# Side-chain swaps in a minibinder against SYNPCC7002_A0851

The target was the response regulatory domain of the probable transcriptional regulatory protein SYNPCC7002_A0851 from Picosynechococcus sp.

Target sequence: RILVVEDEAVIRDMIVMGLEEEGYEVFFADNGRTGLNMLQNPEFNAPDMPLDLVILDIMLPEVNGLDLCRFLRYQGNTIPILVLSAKASETDRVLGLEVGADDYLTKPFSLRELVARCRALL

Starting minibinder: SRRIERMLQDLWERLMLIKAGPNHLEEDLQIIKDDLAELEAMEFRGENARKKRRLARFYRALIAYVERLIEERNQ

The predicted pose of the binder on its target:
């Protein structure tokens, strides 16, 4: 069970379709606020049926993806997080991992690479 | 189907290349249009027919995106 948080509709829908082709049950949010609400909603993320992975674009409107990571980890949430980023410095990659992301994938990337990183975290 | 999955991967790769450096936009546009025409000519059933329609929407969205880039470049 994977949650994809990405504001660009075409990119988000392509990621969702690519993951569904691999047999994952996929949910999505088009902004960080909705993504956070879904993560905190017991109907979506219950102890007996938890989300297994979050794929999170760092450059979200309104709620920064790194701040979302920070918030989840502050609450003790240990859900695996794969961060998607535009080209970033080594410092930005290190900062992302320090706030609690489990892996970091820099654009441009292939859907095959995305799936491989998801498999590694699950 | 495997053919739909391959076409999705190829379309994604083209989108990523265009975003990284929008060079040869007219050539990209023609390739995307040709690939959409090929997809629309294929026949699928059941769930694969739904996947075809979904993928065709992605192709049309990318066509519109590239056409917009060409217009902005020419202004």
């Amino acid at each position: 069970r994977i949650l994809v948080v990405e504001d660009e509709a075409v990119i988000r829908d392509m990621i969702v379709m690519g993951l569904e082709e691999e047999g994952y049950e996929v949910f999505f949010a088009d902004n960080g606020r909705t993504g956070l609400n879904m993560l905190q909603n017991p109907e979506f993320n219950a102890p007996d049926m938890p989300l297994d992975l979050v794929i999170l674009d760092i450059m979200l409107p309104e709620v920064n993806g790194l701040d979302l990571c920070r918030f989840l980890r502050y609450q003790g949430n240990t859900i695996p997080i794969l961060v998607l980023s535009a080209k970033a410095s080594e410092t930005d990659r290190v900062l992302g991992l320090e706030v609690g992301a489990d892996d970091y994938l820099t654009k441009p990337f292939s859907l095959r690479e995305l799936v491989a990183r998801c498999r590694a975290l699950l | 189907s495997r053919r739909i999955e391959r076409m999705l991967q190829d379309l994604w790769e083209r989108l990523m290349l265009i975003k990284a450096g929008p060079n040869h936009l007219e050539e990209d546009l023609q390739i995307i249009k040709d690939d959409l025409a090929e997809l629309e000519a294929m026949e699928f059933r059941g769930e694969n027919a739904r996947k075809k329609r979904r993928l065709a929407r992605f192709y049309r969205a990318l066509i519109a995106y590239v056409e917009r880039l060409i217009e902005e470049r020419n202004q």

All structures and binding effects described here were computed, and none were measured.

## Trial 1: Glu5Ser

Swapping in Glu5Ser gave a binder predicted to be stronger than the starting design. Glu5, on the binder's first helix, had held its negative charge close to the target's Glu21 and Glu22. The neutral serine only grazed Glu21, so the gain probably came from relieving repulsion. The binder's Gln9 lost its contact with target Leu111, but the variant still became the working design.

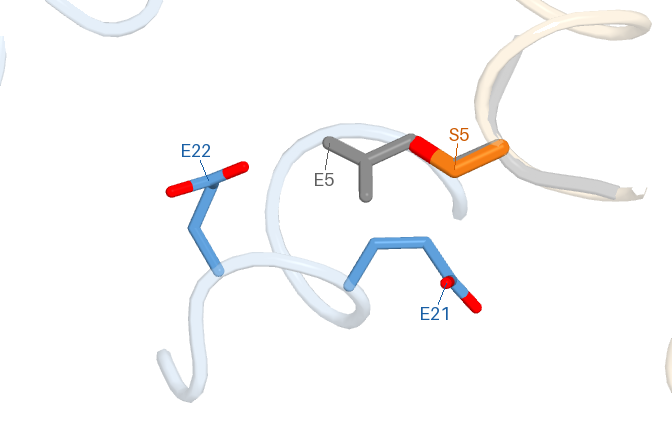
Glu5Ser beside target Glu21 and Glu22, with the old side chain in gray, the new one in orange and target residues in blue. Only one of the repeated predictions is pictured each time, with dashes for its possible hydrogen bonds; the description keeps to bonds found in a majority of the models.

## Trial 2: Phe58Trp

Versus the working design, the Phe58Trp variant was predicted to be a far weaker binder. Phe58, on helix 3, had rested against the target's Asp13, Met14 and Met17. With tryptophan there, the binder could not be placed reliably on the target, leaving no new contacts to inspect. The larger indole may not have fitted against this target helix, and Phe58 stayed.

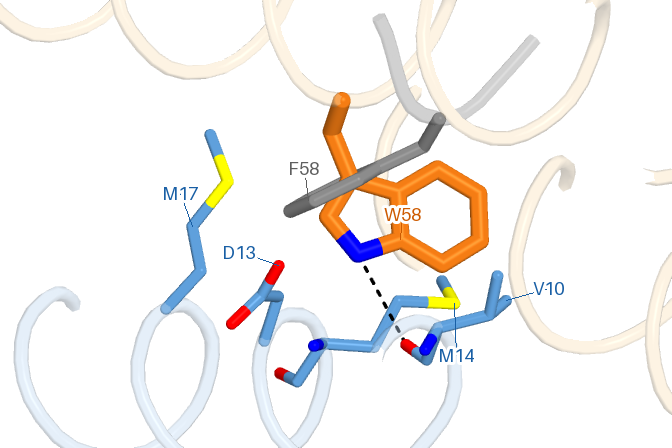
Phe58Trp with target Val10, Asp13, Met14 and Met17.

## Trial 3: Trp12Phe

Predicted binding to the target rose sharply with Trp12Phe. On helix 1, Trp12 had lain against target Ile11, Met14, Ile15, Phe109, Ser110 and Leu111, and had hydrogen-bonded to the backbone of Phe109. Phenylalanine gave up that bond and the Ile11 contact but kept the rest. Nearby, the binder's Gln9 regained target Leu111, and its Met16 reached target Phe109.

The smaller ring probably let the helix settle more comfortably on this largely hydrophobic patch, outweighing the lost hydrogen bond. Phe12 joined Ser5 in the working design.

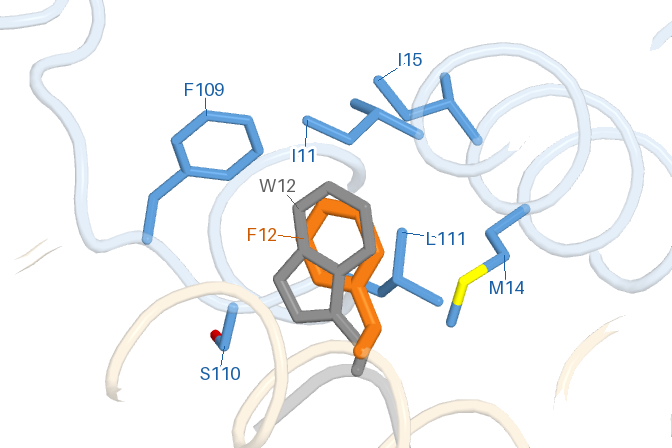
Trp12Phe among target Ile11, Met14, Ile15, Phe109, Ser110 and Leu111.

## Trial 4: Leu8Ala and Gln9Asn

Computed affinity after Leu8Ala and Gln9Asn turned out far lower. On helix 1, Leu8 had covered target Met14, Met17 and Leu111, while the binder's Gln9 also leaned on Leu111. Both swaps shortened the side chain, and no dependable model of the complex emerged. Lost hydrophobic contact was a plausible cause, though this trial could not divide the blame between the swaps. Neither was kept.

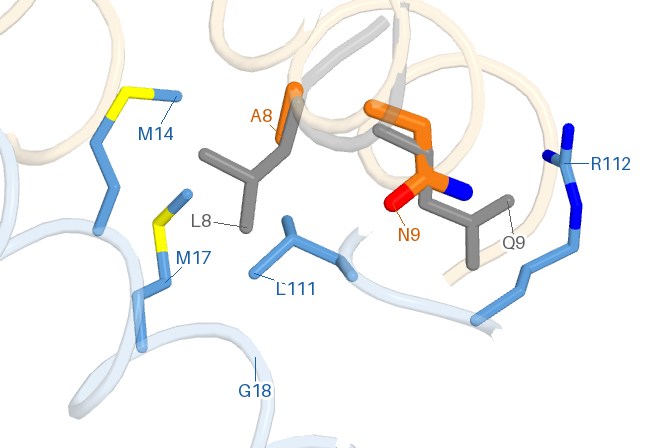
Leu8Ala and Gln9Asn with target Met14, Met17, Gly18, Leu111 and Arg112.

## Trial 5: Ser5Lys

With Ser5Lys swapped in, the binder was expected to bind much like the working design. There, Ser5 now made a hydrogen bond to target Glu21. Lysine traded it for a salt bridge with target Glu22, and the binder's Gln9 picked up target Arg112. An opposite charge seemed to add little once the acid was gone, perhaps because water competes well for such pairs. Ser5 stayed.

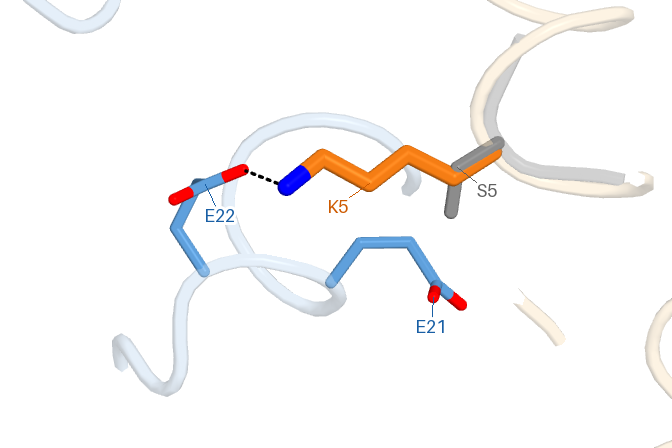
Ser5Lys beside target Glu21 and Glu22.

## Trial 6: Leu11Ile

Compared with the working design, Leu11Ile was modelled as the weaker binder. Both side chains reached from helix 1 to target Met14, and the binder's Leu15 even gained a contact with that methionine, so the contacts did not explain the loss. Isoleucine branches closer to the backbone and favors a helix somewhat less, either of which may have mattered. Leu11 was retained.

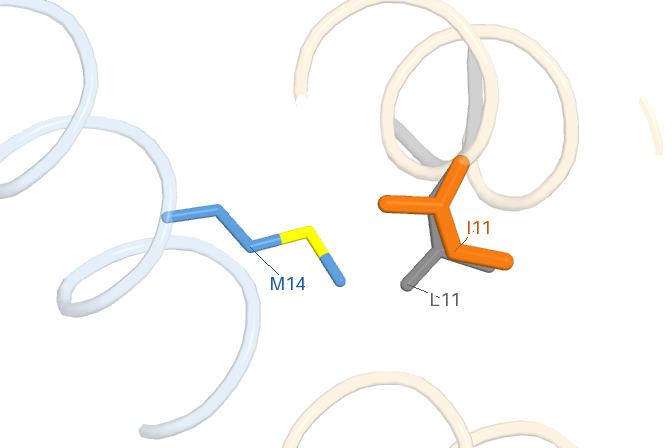
Leu11Ile next to target Met14.

## Trial 7: Leu15Ile

Given Leu15Ile, predicted binding stayed about level. Leu15, on helix 1, had only brushed target Val10, Ile11 and Met14, whereas isoleucine settled against Ile11. On helix 3, Leu62 gained contact with target Val10 and Lys51 lost its packing against target Glu21. These small shifts may have offset one another, and the working design kept its leucine.

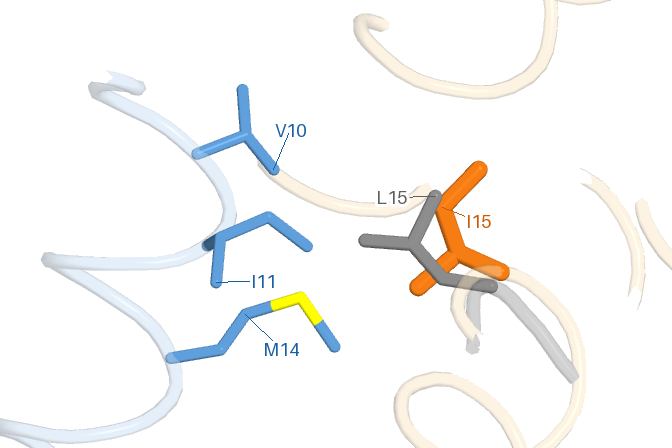
Leu15Ile with target Val10, Ile11 and Met14.

## Trial 8: Met16Gln

Modelled affinity following Met16Gln came out lower. Met16, on helix 1, had spanned target Ile11 and the loop residues Pro108 and Phe109. Glutamine packed only against Pro108, though it added a hydrogen bond to the Phe109 backbone. The binder's Leu15 gained target Val10 and Ile11, while its Lys19 came off Ile11. The new bond apparently could not repay the cost of putting an amide on a greasy surface, so Met16 stayed.

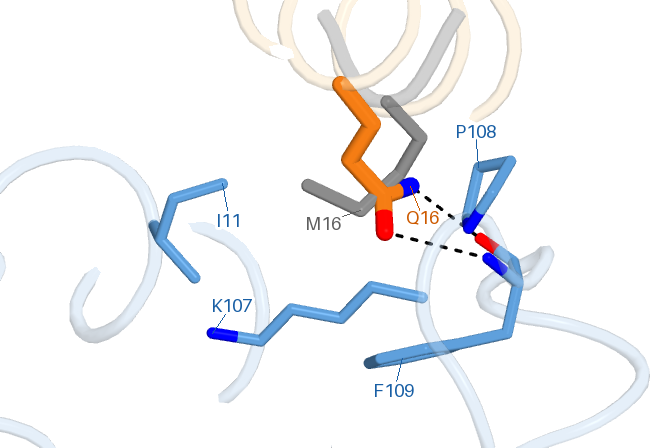
Met16Gln with target Ile11, Lys107, Pro108 and Phe109.

## Trial 9: Ser5Ile and Gln9Arg

Swapping in Ser5Ile and Gln9Arg left predicted binding about where it was. Isoleucine lay against target Glu21 without serine's hydrogen bond. Arginine kept the contact with target Leu111 and formed a salt bridge with target Glu22, but it also pressed against the target's Arg112, bringing like charges together. Attraction and repulsion may have cancelled, although the separate effects of the swaps were unknown. Neither was carried forward.

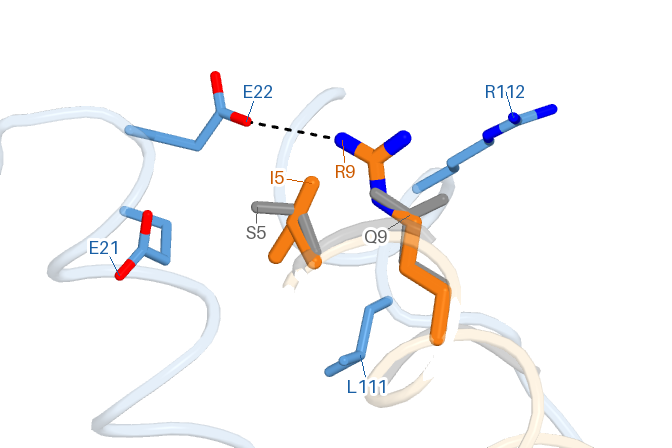
Ser5Ile and Gln9Arg with target Glu21, Glu22, Leu111 and Arg112.

## Trial 10: Phe12Asn

Against the working design, Phe12Asn was predicted to be much the weaker binder. The phenyl ring had nestled among target Met14, Ile15, Phe109, Ser110 and Leu111, and the asparagine variant yielded no trustworthy bound arrangement. A short polar amide presumably could neither fill that space nor suit its hydrophobic lining. Phe12 remained.

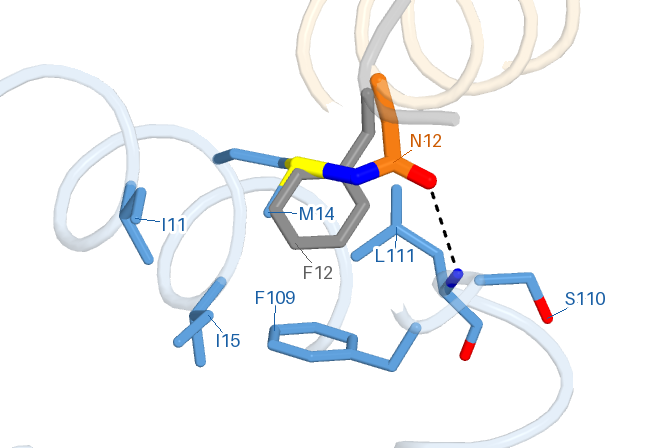
Phe12Asn among target Ile11, Met14, Ile15, Phe109, Ser110 and Leu111.

## Trial 11: Glu13Asp and Leu62Val

With Glu13Asp and Leu62Val together, computed binding rose. Glu13, on helix 1, had made no lasting contact, but the shorter aspartate sat against target Ser110 and hydrogen-bonded to the backbone of target Leu111. On helix 3, valine only skimmed target Val10, as leucine had. The binder's Leu15 gained target Ile11 as its Lys19 lost that contact, and its Leu17 reached target Pro108.

A short carboxylate is a good partner for a backbone NH, which offered one explanation, but neither swap was tried alone. Both entered the working design.

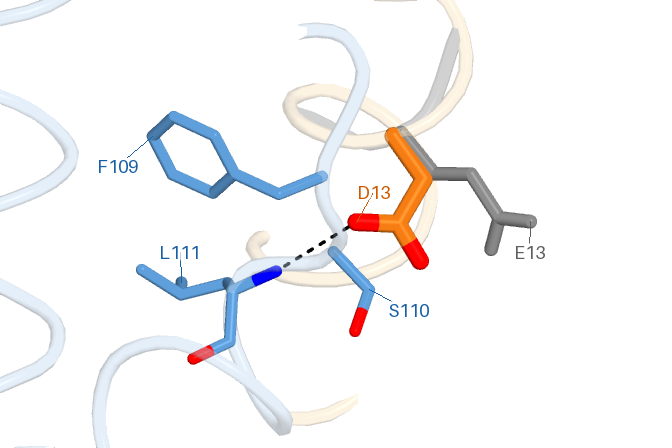
Glu13Asp beside target Phe109, Ser110 and Leu111.

## Trial 12: Leu8Tyr

Predicted affinity after Leu8Tyr turned out much lower. Tyrosine kept leucine's contacts with target Met14, Met17 and Leu111 and added a hydrogen bond to the Met14 backbone. Elsewhere on the binder, however, Ser5 lost its bond to target Glu21, Lys51 left target Met17, and Phe12 lost a contact with target Ile11 that it had acquired in the working design. The bulky ring probably wedged the surfaces apart, and Leu8 stayed.

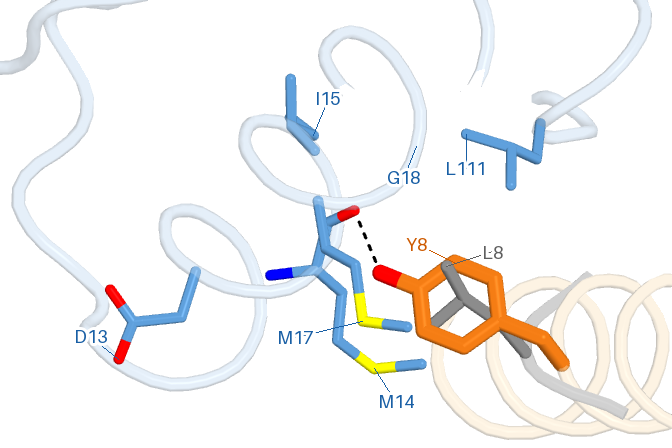
Leu8Tyr with target Asp13, Met14, Ile15, Met17, Gly18 and Leu111.

## Trial 13: Leu8Gly

Putting in Leu8Gly produced a binder expected to be far weaker. Glycine hardly reached target Met14 and abandoned Met17 and Leu111. The binder's Lys51 also came away from target Met17 and Glu21, losing its salt bridge. Glycine likely left a hollow and loosened the helix. Taken with the tyrosine result, this suggested a site sized for leucine, which was kept.

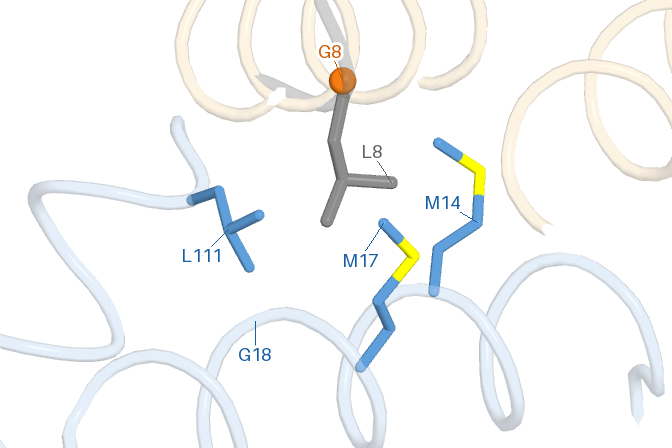
Leu8Gly with target Met14, Met17, Gly18 and Leu111.

## Trial 14: Phe12Leu

Versus the working design, Phe12Leu was computed to be the weaker binder. Leucine held on to target Met14 and Leu111 but fell short of Ile11, Ile15, Phe109 and Ser110. The binder's Met16 and Lys19 picked up target Ile11, while its Leu15 let go. Staying hydrophobic probably made this loss milder than with asparagine, but leucine covered less of the patch than the ring and was not adopted.

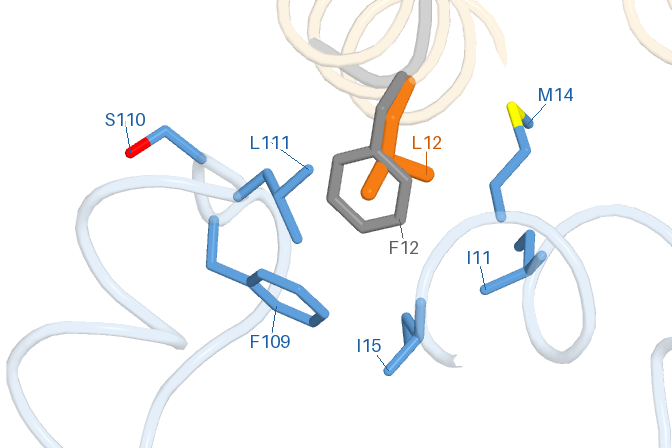
Phe12Leu among target Ile11, Met14, Ile15, Phe109, Ser110 and Leu111.

## Trial 15: Ala20Asp

Modelled binding held roughly steady with Ala20Asp. Alanine and aspartate both touched target Pro108 from the far end of helix 1, and the binder's Lys19 regained target Ile11. The new carboxylate formed no salt bridge with the nearby target Lys107, and may simply have stayed in water at little cost or benefit. The working design kept Ala20.

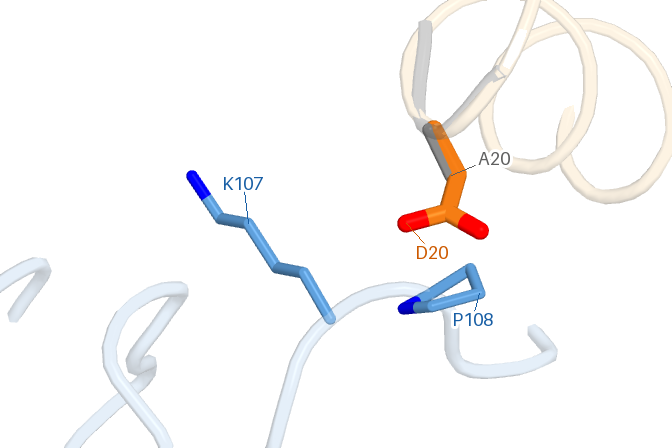
Ala20Asp beside target Lys107 and Pro108.

## Trial 16: Ser5Thr

Expected affinity following Ser5Thr was essentially unchanged. Threonine, which also carries a hydroxyl, hydrogen-bonded to target Glu21 as serine had, and its extra methyl group found no new partner. This fitted the picture of a tolerant position where the main requirement was to avoid a negative charge. Ser5 was retained.

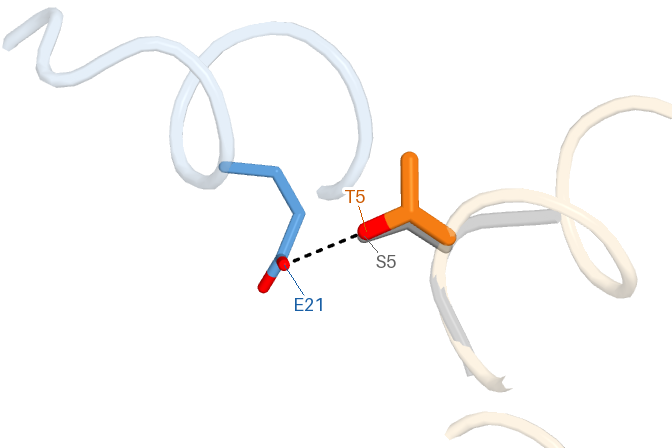
Ser5Thr next to target Glu21.

## Trial 17: Phe12Gly

Once Phe12Gly was swapped in, the binder ended up far weaker in the prediction. Of the ring's broad footprint, only a glancing touch on target Met14 survived. The binder's Leu8 and Leu11 lost that methionine too, and its Gln9 lost target Leu111. Farther along helix 1, Leu15, Met16 and Lys19 gained target Val10, Met14 and Ile11, respectively. The helix may have shifted without the ring to support it, and the swap was dropped.

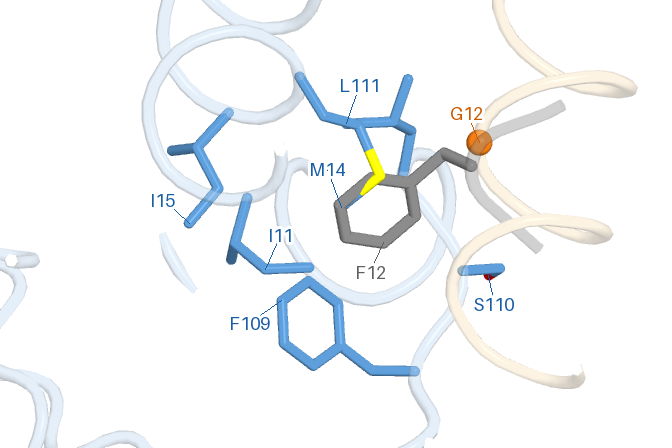
Phe12Gly among target Ile11, Met14, Ile15, Phe109, Ser110 and Leu111.

## The final design: Glu5Ser, Trp12Phe, Glu13Asp and Leu62Val

The best of the series was the working design from trial 11. It was predicted to bind far more strongly than the start, and its interface was modelled with confidence.

Final sequence: SRRISRMLQDLFDRLMLIKAGPNHLEEDLQIIKDDLAELEAMEFRGENARKKRRLARFYRAVIAYVERLIEERNQ

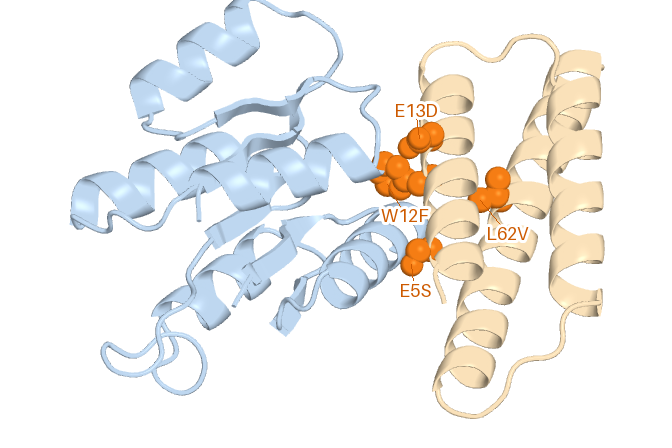
The whole final complex, with the target in pale blue, the binder in pale orange and the side chains that differ from the start as orange spheres.

## What this target wants from a binder

The predictions favored a closely fitted hydrophobic face on binder helix 1, set against the target's Met14, Met17 and Leu111 and its Pro108 to Ser110 loop. Binder position 12 did best with phenylalanine: tryptophan seemed too large and leucine too small, while asparagine and glycine cost a great deal. Position 8 favored leucine, position 11 leucine over isoleucine, and position 16 methionine over glutamine. On helix 3, position 58 favored phenylalanine over tryptophan.

Around that core, the predictions favored keeping an acid off binder position 5, which faced target Glu21 and Glu22; serine, threonine and lysine served about equally. The binder's Asp13, bonded to the target backbone, was favored in combination with Val62. Positions 15 and 20 tolerated the swaps tried. The binder's Lys19, Lys51 and Arg54 formed salt bridges with target Glu8, Glu21 and Glu20, respectively, though no trial tested their worth.

The changes to avoid were enlarging, hollowing out or adding polarity to the core. At binder positions 8, 12 and 16, a well-sized nonpolar side chain was predicted to bind better than an alternative that made a hydrogen bond to the target's backbone.